Binder mutations at an interface with NrdR

The target is the bacterial transcriptional repressor NrdR.

Target sequence: MKCPFCKALETSVVESRTADDGGSIRRRRLCEKCGKRFTTYEEVRSSVLWVVKKDGRREPFDREKLKRGILKAIEKRPVSLELIDEVASEVEREMLRKETEEISSRQIGNAVLRKLRKIDKVAWLRFASVYLEFEDLSDFEKAMKALDQDGQG

Starting minibinder sequence: QESRFARVMREAYRELAGDFPGGPEDRLSLAEAFFMFLYASGGATEEDLEALIEIGDENNADLSPEERARLERVFDEARAEFRRRKAAQ

The two are predicted to dock like this:
Amino acid sequence: MKCPFCKALETSVVESRTADDGGSIRRRRLCEKCGKRFTTYEEVRSSVLWVVKKDGRREPFDREKLKRGILKAIEKRPVSLELIDEVASEVEREMLRKETEEISSRQIGNAVLRKLRKIDKVAWLRFASVYLEFEDLSDFEKAMKALDQDGQG
Amino acid sequence: QESRFARVMREAYRELAGDFPGGPEDRLSLAEAFFMFLYASGGATEEDLEALIEIGDENNADLSPEERARLERVFDEARAEFRRRKAAQ
């Protein structure tokens, strides 16, 4: 692994731990040339996960975009940033476990909404209005009904 | 008589409000979230805005006078924001 500070190729692993419920390996590394330490995450490499928009356009899954959308939903809400990071990680793992190369933005949004409902229902609504890009009332109505069915026994 | 928009919003408001932990900040935040939905939906009309205000008013009838005044400011700000967005289009 190339050192991100001095570009030396000789770096060594000094510590490894599982992360993301076994989905990745967190490694602490030491650059043998400059002495600086850095952290890397190792995971099973798959094809880029593609998000298919309603218009048929495709873009790569972007975890930071997802986190920014969730952060907007928690504005003015008593929800920790740590919990948001956990939600984003769980959603990413859930999408990768579907064993497909393509997922819809709706699938991502629904996964986030299921988790937000258990945390804060106002954040749920704010996220839905920002991230899912509802085009009409029918989309909203379906999202509300789907959450009721999943949330109750 | 009641539009489909108003019916759907009323049902959603009731569902989301049902488990509120209680403070005025939660009630104001819920009202603001419905206005955010309105702004995001294409083709929203002034009638849709007024319907949301009416629904928010109905679901917060039990507020103290001070809390009510805060909610009215939220409604006034929603009207102003809606008109700004229409003017920018």
């Amino acid at each position: 692994m190339k050192c991100p500070f001095c570009k030396a190729l000789e770096t060594s692993v000094v510590e490894s731990r599982t992360a993301d419920d076994g989905g990745s390996i967190r490694r602490r590394r030491l650059c043998e040339k400059c002495g600086k330490r850095f952290t890397t995450y190792e995971e099973v490499r798959s094809s880029v996960l593609w998000v298919v928009k309603k218009d048929g356009r495709r873009e790569p899954f972007d975890r930071e975009k997802l986190k920014r959308g969730i952060l907007k939903a928690i504005e003015k809400r008593p929800v920790s940033l740590e919990l948001i990071d956990e939600v984003a990680s769980e959603v990413e793992r859930e999408m990768l476990r579907k064993e497909t190369e393509e997922i819809s933005s709706r699938q991502i949004g629904n996964a986030v909404l299921r988790k937000l409902r258990k945390i804060d229902k106002v954040a749920w609504l704010r996220f839905a209005s920002v991230y899912l890009e509802f085009e009409d009332l029918s989309d909203f109505e379906k999202a509300m009904k789907a959450l009721d069915q999943d949330g109750q026994g | 008589q009641e539009s489909r928009f108003a019916r759907v919003m009323r049902e959603a408001y009731r569902e989301l409000a049902g488990d509120f932990p209680g403070g005025p900040e939660d009630r104001l935040s819920l009202a603001e979230a419905f206005f955010m939905f309105l702004y995001a939906s294409g083709g929203a009309t002034e009638e849709d805005l007024e319907a949301l205000i009416e629904i928010g008013d109905e679901n917060n009838a039990d507020l103290s006078p001070e809390e009510r005044a805060r909610l009215e400011r939220v409604f006034d700000e929603a009207r102003a924001e809606f008109r700004r967005r229409k003017a920018a289009q």

All structures and outcomes here are computed rather than measured, with each effect reflecting how a modelled interface is rated.

1. Leu30→Lys changes a residue in the binder's second helix that rests against target Val122. Predicted binding is reduced relative to the starting design, which remains the template for further mutation. The variant cannot be placed reliably on the target, probably because a charge is poorly suited to this hydrophobic contact.

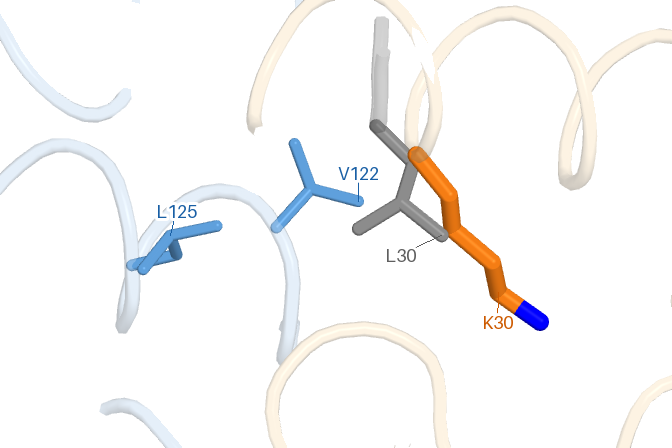
Leu30→Lys overlaid on the template's pose, with the old side chain gray, the new one orange, and target Val122 and Leu125 blue. Only one of the repeated predictions is pictured each time, with dashes for its possible hydrogen bonds; the text counts only contacts that most of the models share.

2. Ser41→Tyr alters a loop residue just past helix 2 that only grazes target Phe134. The mutation is expected to help, and this design becomes the template. Tyrosine packs against target Asp136 and Leu137, suggesting that its ring covers surface that serine is too short to reach.

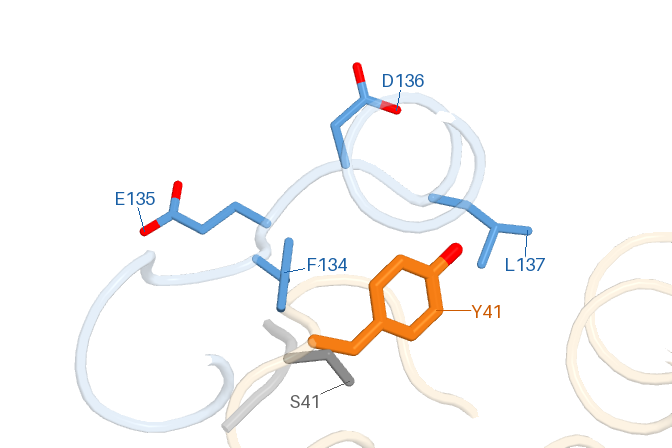
Ser41→Tyr with target Phe134, Glu135, Asp136 and Leu137.

3. Asp26→Ile replaces a helix 2 residue that forms a salt bridge with target Arg77. Predicted binding is reduced, so aspartate stays. Isoleucine finds no lasting contact with the target, and the lost charge pair is the likely cost.

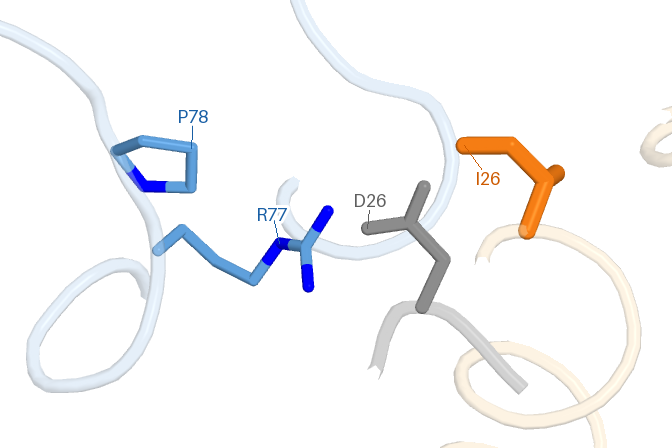
Asp26→Ile near target Arg77 and Pro78.

4. Glu46→Asp shortens a helix 3 side chain that has no regular contact with the target. Predicted binding is essentially unchanged, and the template is kept. Aspartate also stays clear of the interface, which presumably explains why the swap matters so little.

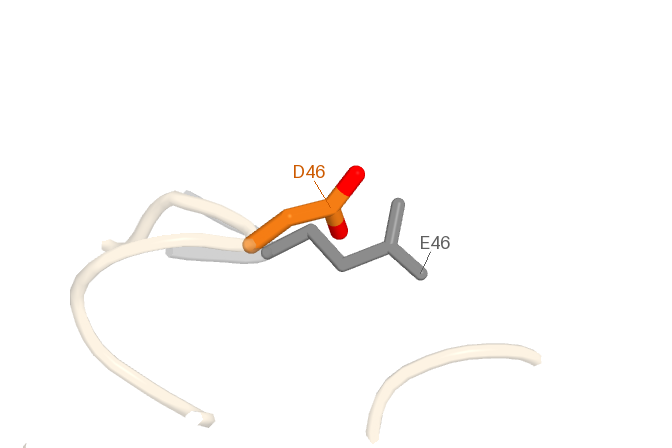
Glu46→Asp, with no target residue close enough to draw.

5. Leu16→Trp + Asp26→Gln changes both a helix 1 leucine lying against target Lys121 and Met144 and the partner of target Arg77. The pair is expected to hurt greatly and is dropped. No dependable binding arrangement emerges. Tryptophan may crowd the interface while neutral glutamine gives up the salt bridge, but their effects cannot be separated.

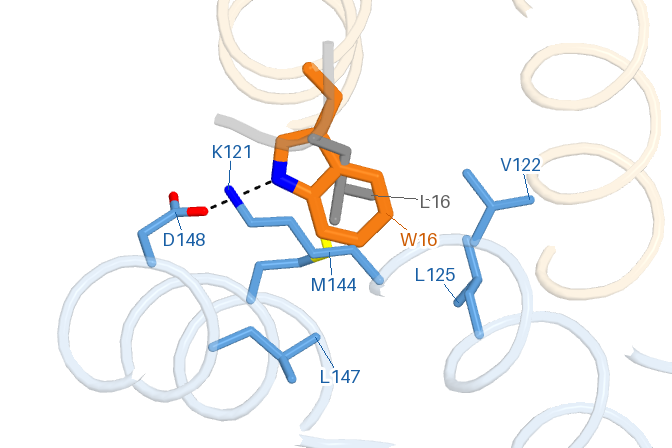
Leu16→Trp among target Lys121, Leu125, Met144 and Leu147.

6. Ala40→Val enlarges a helix 2 residue that, in the template, lightly brushes target Ser129 and Phe134. This leaves predicted binding about the same, and alanine is retained. Valine settles against Ser129, but extra nonpolar contact with a small polar residue apparently adds little.

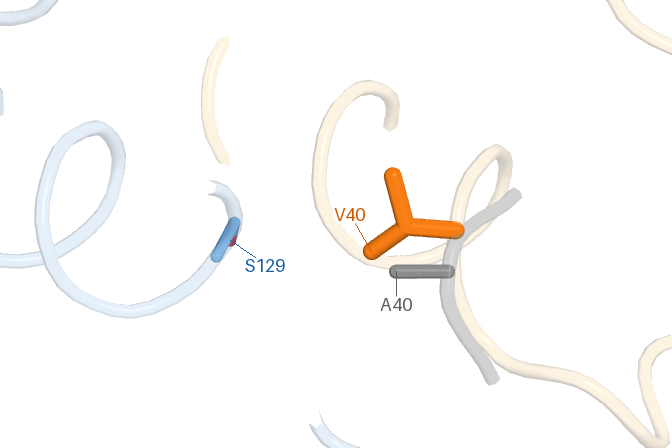
Ala40→Val beside target Ser129.

7. Ala33→Leu puts a larger side chain where helix 2 meets target Leu125. With predicted binding reduced, the template stands. Leucine contacts target Leu125 and Arg126, and binder Phe37 picks up target Ser129, but binder Phe34 loses its contact with Leu125. The added bulk seems to disturb neighbouring packing, so new contacts need not mean a better fit.

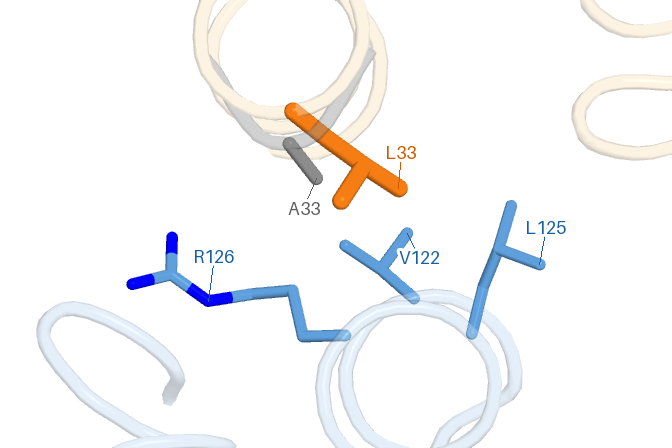
Ala33→Leu with target Val122, Leu125 and Arg126.

8. Ala12→Gln changes a helix 1 residue nestled against target Phe140 and Met144. It is expected to hurt and is not carried forward. Glutamine keeps the Met144 contact but loses Phe140, probably because a long polar side chain fits this close, nonpolar spot less well than a methyl group.

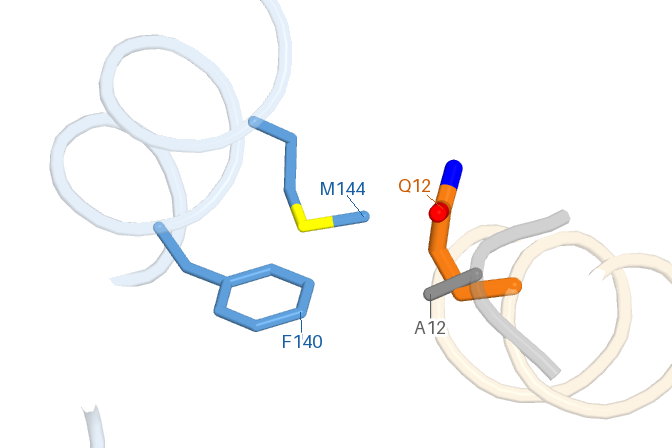
Ala12→Gln beside target Phe140 and Met144.

9. Glu15→Tyr + Ala33→Ile alters two helices. In helix 1, the glutamate touches target Met144 and lies near the like charge of Asp148; in helix 2, the alanine meets target Leu125. Predicted binding is sharply reduced, and neither mutation is kept. The modelled complex is too uncertain to assign contacts. Crowding at position 33 would agree with design 7, although tyrosine may also contribute.

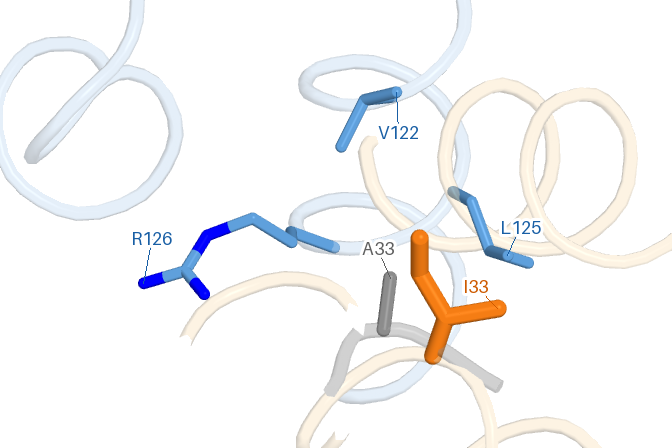
Ala33→Ile overlaid on the template's pose, with target Val122, Leu125 and Arg126.

10. Ala33→Lys replaces that same alanine against target Leu125, this time alone. A large reduction in predicted binding leaves the template as it is. The binder has no reliable placement. Lysine plausibly combines excess size with an unfavorable positive charge near target Arg126.

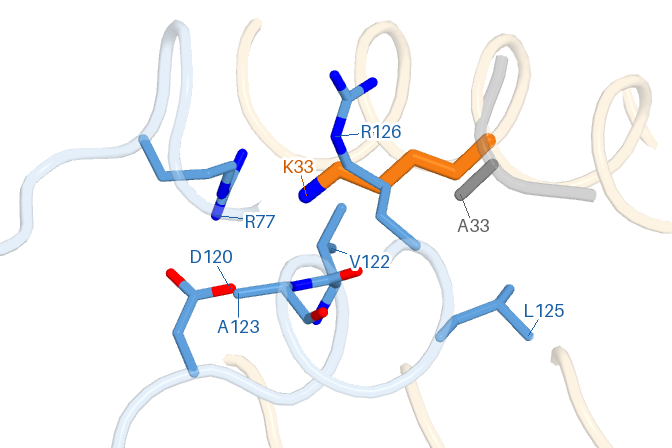
Ala33→Lys overlaid on the template's pose, with target Arg77, Val122, Leu125 and Arg126.

11. Leu16→Ala + Tyr41→Ala shortens the helix 1 side chain touching target Lys121 and Met144 and the loop side chain touching target Asp136 and Leu137. Together they are expected to hurt severely, so both template residues stay. No convincing complex is modelled. Removing packing at two separate sites is a likely cause, though the share of each is unknown.

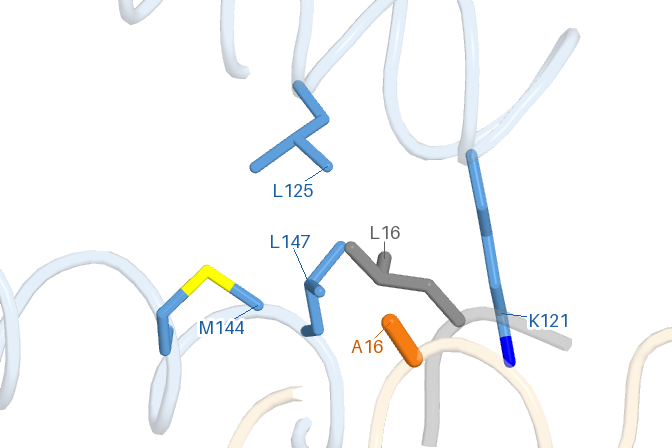
Leu16→Ala with target Lys121, Leu125, Met144 and Leu147.

12. Phe37→Val exchanges a helix 2 aromatic ring that contacts target Phe134, Leu137 and Phe140 for a smaller, branched group. Predicted binding is improved, and Val37 joins Tyr41 in the template. Valine packs against target Leu125 and Phe140. A compact hydrophobic residue may let the helix sit more comfortably on this patch.

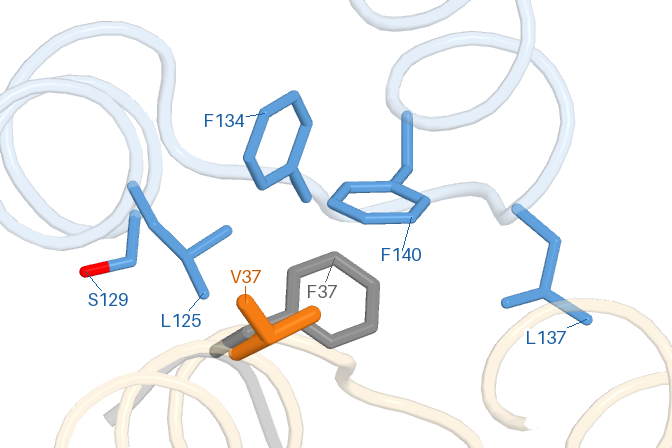
Phe37→Val among target Leu125, Ser129, Phe134, Leu137 and Phe140.

13. Ser29→Ala removes the hydroxyl from a helix 2 residue that hydrogen-bonds to target Arg77 and touches both Arg77 and Val122. This is expected to help, and the template takes it on. Alanine retains only the Val122 contact, so the contacts do not explain the gain. Its greater preference for helices and its nonpolar character may outweigh the lost bond.

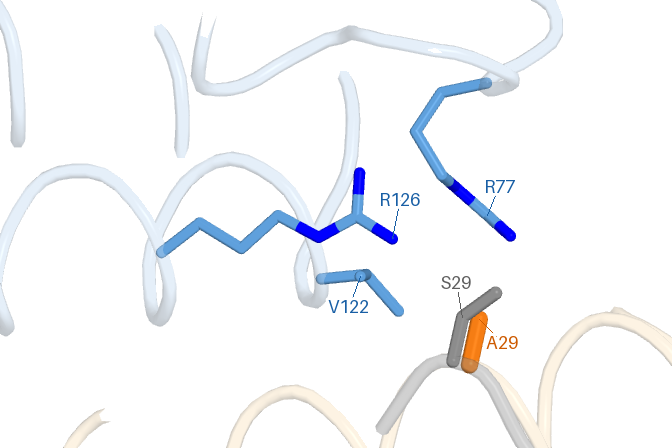
Ser29→Ala with target Arg77, Val122 and Arg126.

14. Glu15→Arg + Phe20→Asp reverses the helix 1 charge beside target Met144 and Asp148 and replaces a loop residue lying on target Lys121 and Val122. Predicted binding is improved, making this design the template. Arginine keeps the Met144 contact and forms a salt bridge with Asp148, while binder Asp20 makes a backbone hydrogen bond to Lys121. Turning repulsion into attraction is a plausible reason, but neither mutation is tested alone.

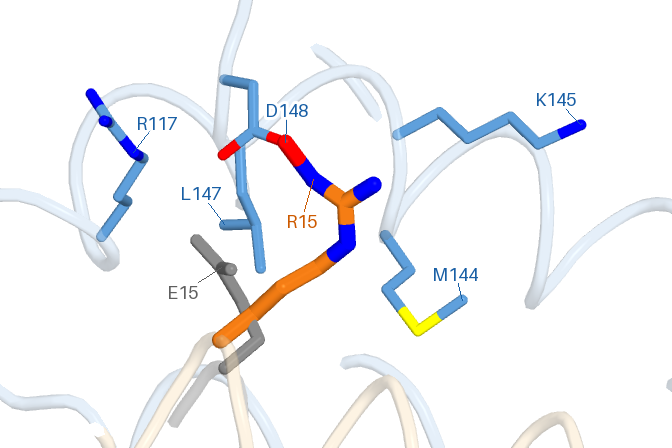
Glu15→Arg with target Arg117, Met144, Lys145, Leu147 and Asp148.

15. Glu11→Asp + Leu30→Glu changes a helix 1 residue that skims target Met144 and the helix 2 leucine on target Val122. The combination is expected to hurt and is set aside. Binder Asp11 has no persistent target contact, Glu30 forms a salt bridge with target Lys121, and binder Ala40 gains contact with target Ser129. Together with design 1, this suggests that position 30 prefers hydrophobic packing to either charge, although Asp11 could share the blame.

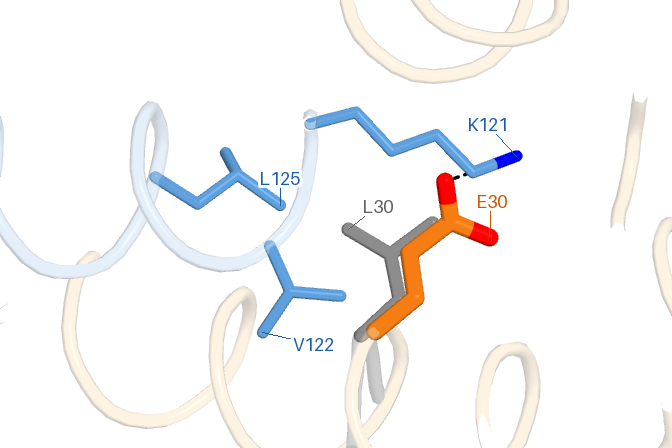
Leu30→Glu near target Lys121, Val122 and Leu125.

16. Phe5→Ile swaps hydrophobic side chains at a helix 1 position that touches target Leu137 in the template. Predicted binding is reduced, and phenylalanine stays. Isoleucine still reaches Leu137, but binder Met9 loses contact with target Phe140. The ring may therefore help position its neighbour.

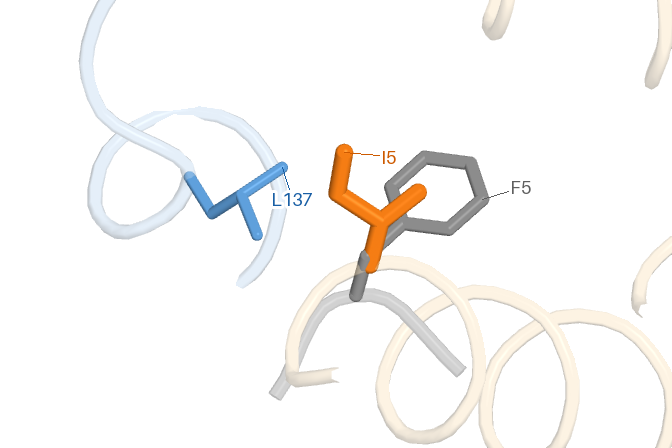
Phe5→Ile beside target Leu137.

17. Phe34→Val shrinks a helix 2 side chain resting on target Leu125. The mutation is expected to hurt, so the template is retained. Valine maintains that contact, but binder Val37 loses one it has by now made with target Phe134. As at position 5, the aromatic ring seems to support the packing around it.

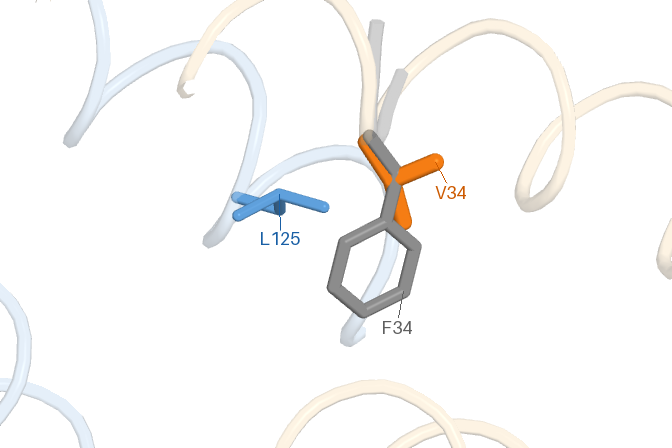
Phe34→Val beside target Leu125.

The best design overall is design 14, which carries Glu15→Arg + Phe20→Asp + Ser29→Ala + Phe37→Val + Ser41→Tyr. Its predicted binding is greatly improved over the start, and its interface is modelled with confidence.

Final sequence: QESRFARVMREAYRRLAGDDPGGPEDRLALAEAFFMVLYAYGGATEEDLEALIEIGDENNADLSPEERARLERVFDEARAEFRRRKAAQ

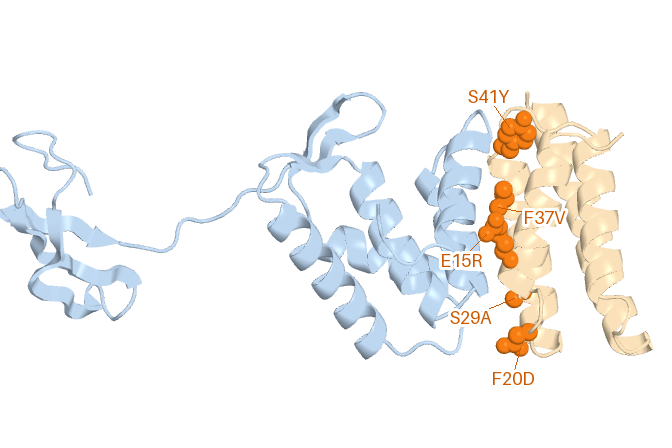
The whole final complex, with the target pale blue, the binder pale orange, and side chains that differ from the start as orange spheres.

Against NrdR, the predictions favor a closely fitted hydrophobic face built from two binder helices. On helix 1, Phe5, Val8, Met9 and Ala12 cover target Leu137, Phe140 and Met144, while Leu16 now meets target Trp124, Leu125 and Leu147. On helix 2, Ala29 and Leu30 cover target Val122, and Ala33, Phe34 and Val37 gather around target Leu125. The preferred size depends on the binder position: alanine at 12, 29 and 33, valine at 37, leucine at 30, and aromatic rings at 5, 34 and loop position 41.

Around this face, the favored design has complementary charges, with binder Arg4, Arg15 and Asp26 pairing with target Glu141, Asp148 and Arg77, respectively. Binder Asp20 and Pro21 add backbone hydrogen bonds to target Lys121. The predictions argue against charging position 30, enlarging the alanines at 12 and 33, giving up the Asp26 salt bridge, or replacing the rings at 5 and 34 with smaller branched side chains.